Biochemist: The target is a bacterial mRNA interferase, an enzyme that cuts messenger RNA, and the binder is a 68-residue minibinder.

Target sequence: MSVNPGDIVTVDFPGVTGIKRRPAVVLSSATYHANRPDVIIGLITSQRKRLGVTDYVLQDWQAAGLRVASAFRSFIVTLPPSANLVRIGHLSERDWQGIRDCINLALER

Starting binder: QKIEDMTTEELGQHMMNRYKASGNDVADLRKFVKKHVLGLDLSDLEVWFQQQGPEGVALFKEIEKAAQ

What is the site like?

Structural biologist: The target's strands and loops present a nonpolar patch, including F13, P14, G15, V16 and F75, alongside basic K20, R22, R50 and R73. The binder meets it with its opening loop and helices 1, 3 and 4. All the structures and effects on binding here are computed predictions, not measurements.

Biochemist: With the starting design as the running best, what do binder changes L40F and K61F do?

Structural biologist: They are predicted to weaken binding. L40 in helix 3 only grazes target Q47 and R50, while K61 in helix 4 rests against target V16. The variant cannot be placed reliably, so bulky rings may fit poorly, but neither change can be singled out.

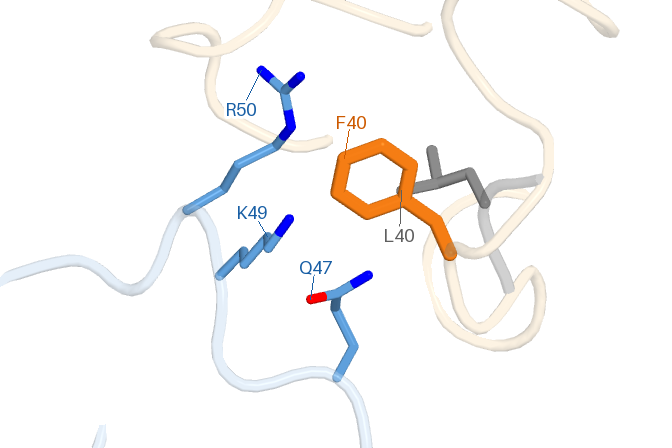
Binder L40F near target Q47, K49 and R50, with the old side chain gray, the new one orange and target residues blue. These views use one predicted model apiece and draw its polar contacts as dashes; the description keeps to bonds found in a majority of the models.

Biochemist: What about D44N with F60L?

Structural biologist: The predicted effect is strongly negative. D44 in helix 3 forms salt bridges with target R22 and R73 and hydrogen-bonds to T45, while F60 in helix 4 lies against target V16. No dependable complex emerges. Asparagine lacks the charge for those bridges, a plausible cause, though the smaller leucine could also contribute.

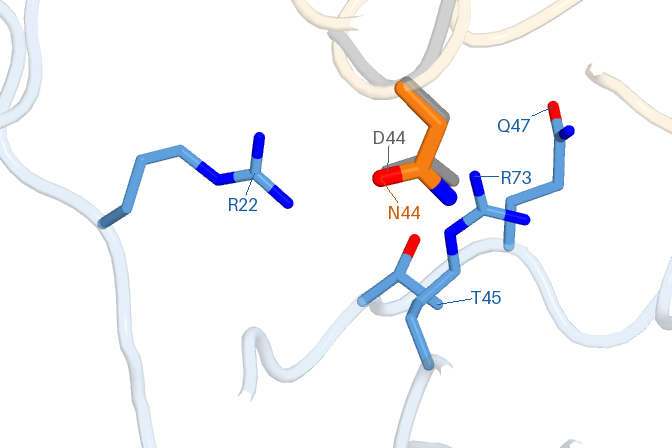
D44N, overlaid on the earlier pose, with target R22, T45, Q47 and R73.

Biochemist: And I3K, in the opening loop?

Structural biologist: It is predicted to weaken binding greatly, leaving the binder's position uncertain. I3 hydrogen-bonds to target R50 through its backbone, which lysine could also do in principle. Perhaps the positive charge is unwelcome near arginine, or the loop needs isoleucine to hold its shape.

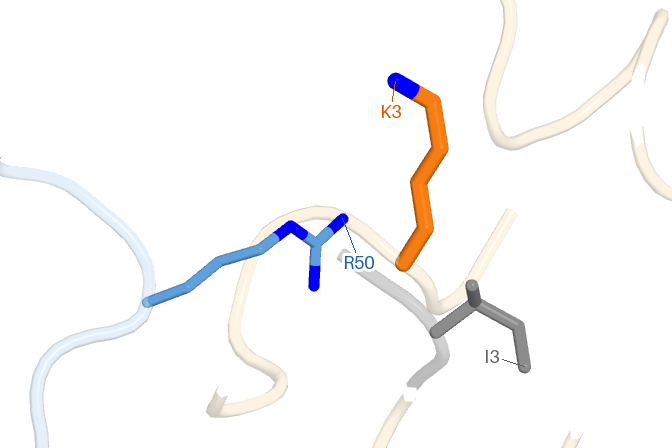
I3K, overlaid on the earlier pose, with target R50.

Biochemist: How do E4L and T7V fare in that loop?

Structural biologist: Their predicted effect is also strongly negative, with no trustworthy placement. E4 merely brushes target R50, and T7 brushes R50, L51 and G52. Both changes replace polar groups with nonpolar ones, but such faint contacts don't explain the loss.

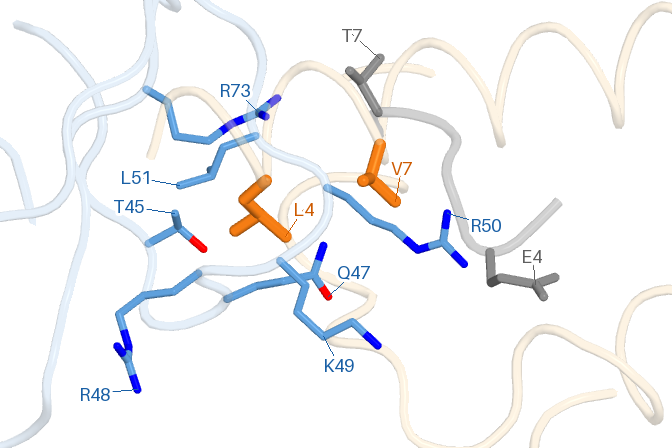
E4L and T7V, overlaid on the earlier pose, with target residues including R50, L51 and R73.

Biochemist: What does E9D do in helix 1?

Structural biologist: Predicted binding is essentially unchanged. E9 forms a salt bridge with target R73, and so does the shorter aspartate, suggesting that either acid can reach. The running best keeps E9.

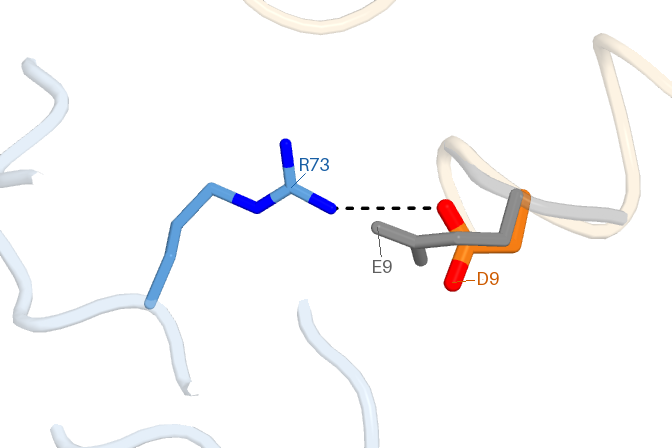
E9D with target R73.

Biochemist: And L40V?

Structural biologist: The predicted effect is about neutral. Valine keeps leucine's light touch on target Q47 but loses that on R50, while binder V57 gains contact with target V16. Leucine seems dispensable here, though the change is not kept.

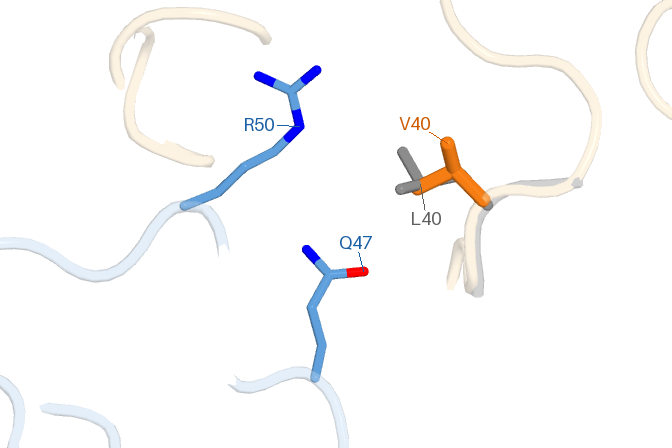
L40V with target Q47 and R50.

Biochemist: What about T8S with S43D?

Structural biologist: Together they leave predicted binding about the same. Serine preserves T8's backbone-to-backbone hydrogen bond with target R50. In helix 3, S43 hardly reaches target R22, whereas aspartate lies against it and forms a salt bridge with K20. That brings no net gain, so the running best stands.

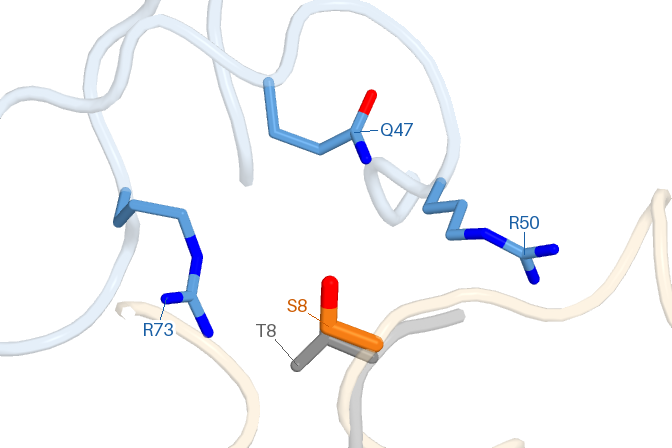
T8S with target Q47, R50 and R73.

Biochemist: How does D44T with E64L come out?

Structural biologist: The pair is predicted to weaken binding sharply, and its docking is unreliable. Threonine cannot replace D44's salt bridges to target R22 and R73, while E64 in helix 4 only skims target T17 and K20. As with D44N, the lost charge is suspect, but again a second change clouds the reading.

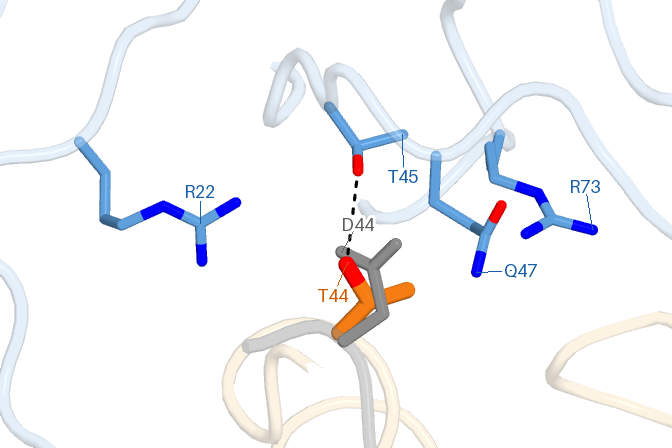
D44T with target R22, T45, Q47 and R73.

Biochemist: And M6F with E9Q?

Structural biologist: The predicted effect is heavily negative, with no clear bound arrangement. M6's backbone hydrogen-bonds to target R50, and E9 pairs with target R73. Glutamine removes the charge that aspartate preserved, which could explain it, although phenylalanine might also distort the loop.

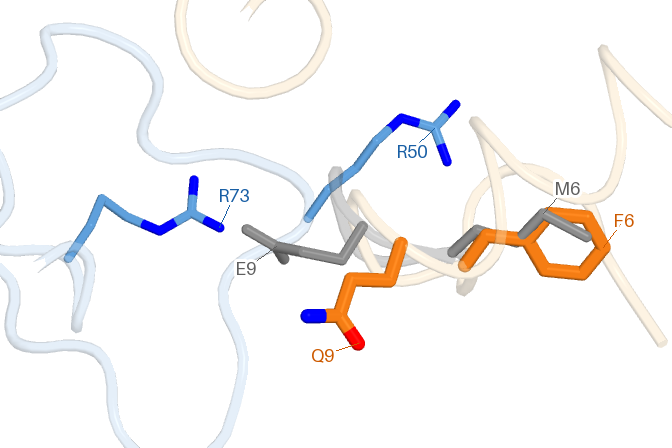
M6F and E9Q with target R50 and R73.

Biochemist: What happens with T8G and F60V?

Structural biologist: They are predicted to weaken binding substantially, and the binder finds no convincing position. Glycine could loosen helix 1 where T8's backbone meets target R50, and valine offers target V16 less surface than F60 does. Either could be responsible.

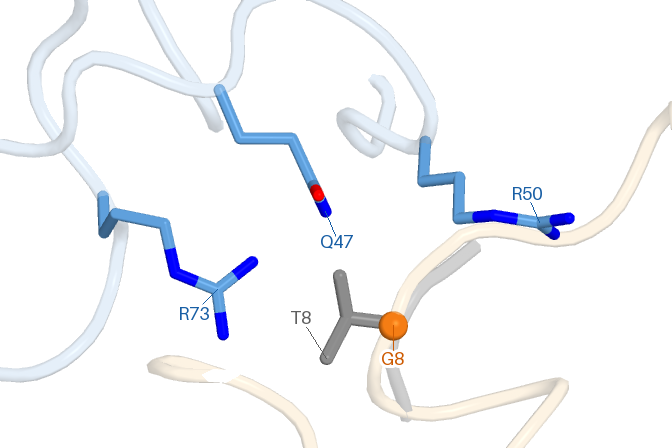
T8G, overlaid on the earlier pose, with target Q47, R50 and R73.

Biochemist: What about S43D alone?

Structural biologist: It is predicted to strengthen binding. Serine's faint contact with target R22 gives way to a salt bridge with K20, and an acid plausibly suits this basic patch. T8S may have offset that benefit earlier, though the contacts don't show how. This variant becomes the running best.

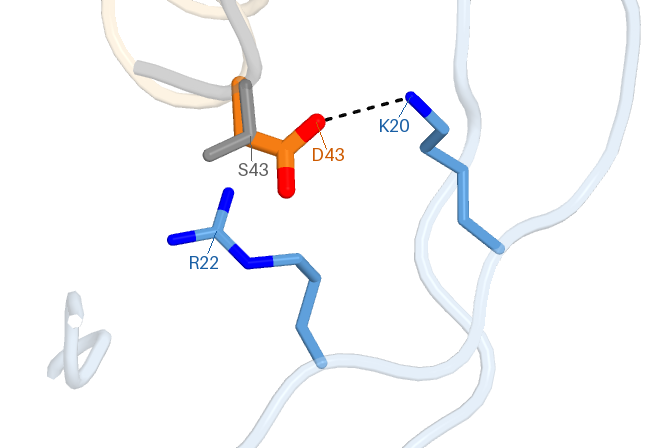
S43D with target K20 and R22.

Biochemist: On that background, what does G39K do?

Structural biologist: Its predicted effect is strongly negative, and the complex is no longer well defined. G39 in helix 3 has no consistent target contact, so contacts offer no explanation. The binder may need glycine's backbone freedom there, or the added positive charge may be repelled.

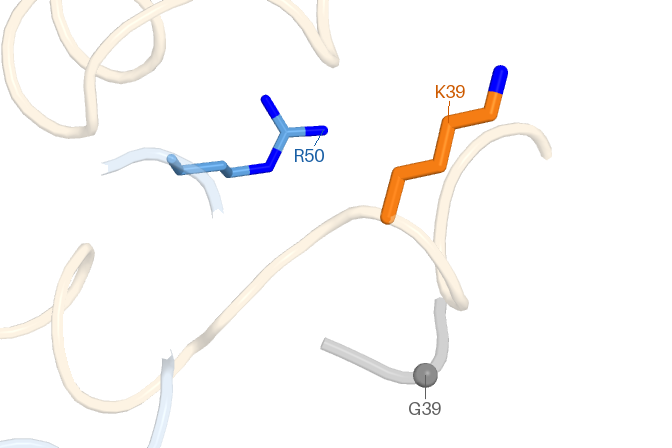
G39K, overlaid on the earlier pose, with target R50.

Biochemist: And L40K with Q50M?

Structural biologist: This pair is predicted to strengthen binding. In the running best, L40 rests on target R50, whereas lysine lies against Q47. Binder Q50 hydrogen-bonds to the target P14 backbone and touches G15 and V16. Methionine gives up that bond but covers P14, G15 and V16, a seemingly good nonpolar match.

Nearby, binder D41 trades a hydrogen bond to target S46 for one to Q47 and gains a salt bridge with R50, while D43's backbone bonds to target R22. Credit cannot be divided, and both changes enter the running best.

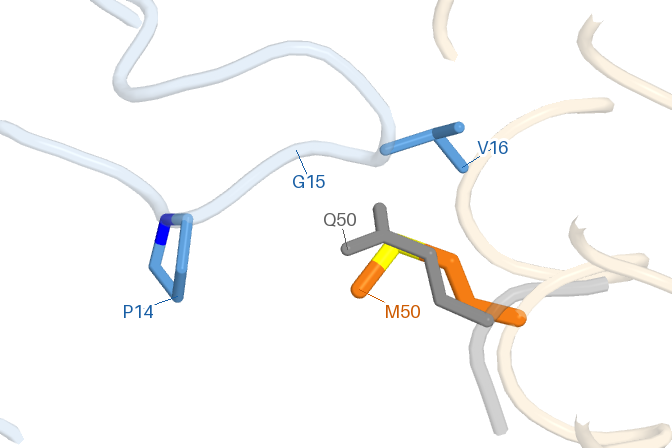
Q50M with target P14, G15 and V16.

Biochemist: What do L11F and L38T do?

Structural biologist: Their predicted effect is positive. In helix 1, phenylalanine lies against target R50 as leucine does, and an aromatic ring can interact favorably with arginine's charged group. Loop position 38 makes no lasting target contact either way. Binder E46 gains a salt bridge with target R22 as D44 loses its own, and K40 eases away from target Q47. The ring may account for the gain, but it is never tested alone. The running best takes both changes.

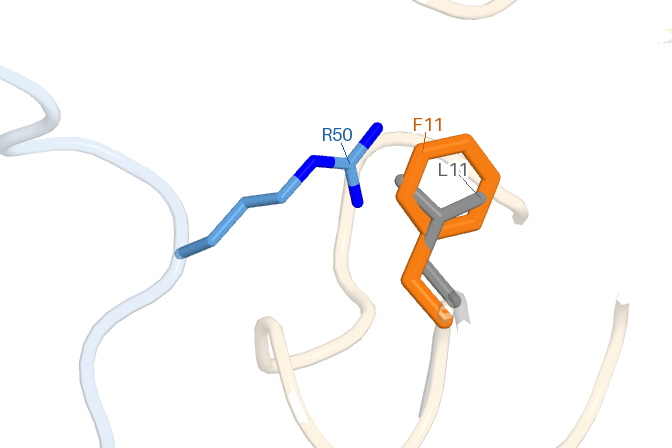
L11F with target R50.

Biochemist: How about K40N with D43E?

Structural biologist: They are predicted to weaken binding. Asparagine, like lysine, only grazes target S46 and Q47. Glutamate keeps D43's contacts with target R22, now including a salt bridge, and adds hydrogen bonds to T45 and S46. Binder D44 regains its bridge to R22 while E46 loses its own. That exchange might be costly, but the contacts give no clear cause, and extra hydrogen bonds need not mean a better design.

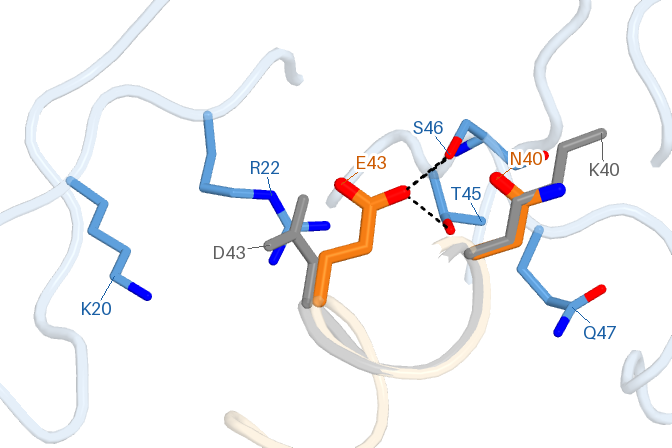
D43E and K40N with target K20, R22, T45, S46 and Q47.

Biochemist: And E46L with E64Y?

Structural biologist: The predicted effect is severely negative, with no credible docking. E46 in helix 3 lies against target G15, V16 and K20, hydrogen-bonds to the V16 backbone and forms salt bridges with K20 and R22. Leucine cannot make those polar links. E64 only brushes target K20, so E46L is the likelier culprit, though tyrosine's part is unresolved.

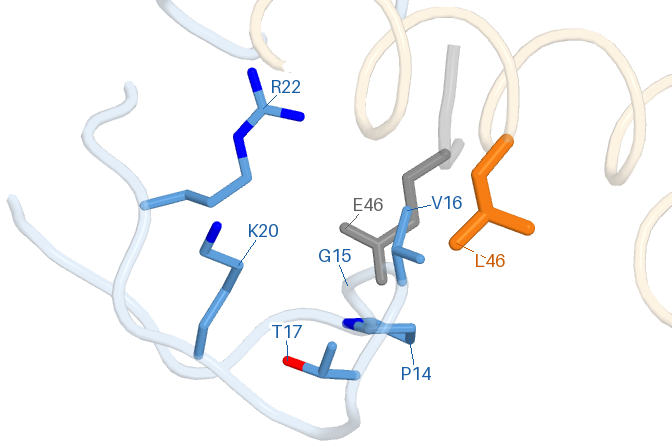
E46L with target P14, G15, V16, T17, K20 and R22.

Biochemist: Which design is best overall?

Structural biologist: The one carrying L11F, L38T, L40K, S43D and Q50M. It is predicted to bind far better than the start, and its interface is modelled with confidence.

Final binder: QKIEDMTTEEFGQHMMNRYKASGNDVADLRKFVKKHVTGKDLDDLEVWFMQQGPEGVALFKEIEKAAQ

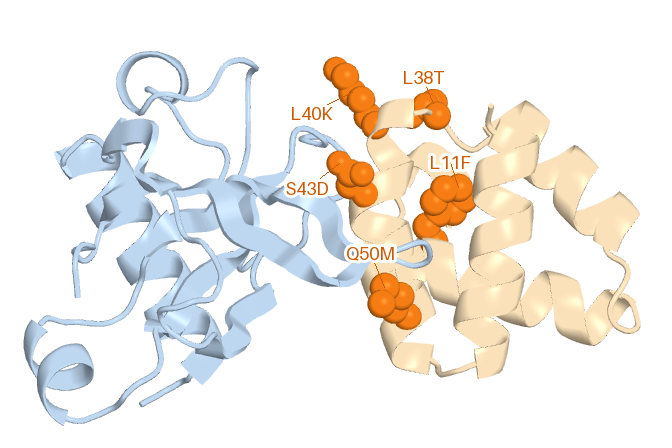
The final complex, with the target pale blue, the binder pale orange and side chains that differ from the start as orange spheres.

Biochemist: So what does this target want from a binder?

Structural biologist: The predictions favor acids facing its basic residues. Binder D41 pairs with target R50, D43 with R22, D44 with R73, and E46 with K20 and R22. Binder position 9 also meets R73 and accepts either acid. Target R50 is further held by the backbone of binder I3, M6 and T8, with F11 alongside.

For the nonpolar patch, they favor binder M50 over target P14, G15 and V16, binder V47 and Q51 against F75, and binder F60 and K61 against V16. Binder position 40 is more accommodating, with leucine, valine or lysine appearing in designs that hold up.

They argue against lysine at binder positions 3 and 39. They also discourage neutralizing E9, D44 or E46, shrinking F60, or making the opening loop more hydrophobic, although those warnings all rest on paired changes.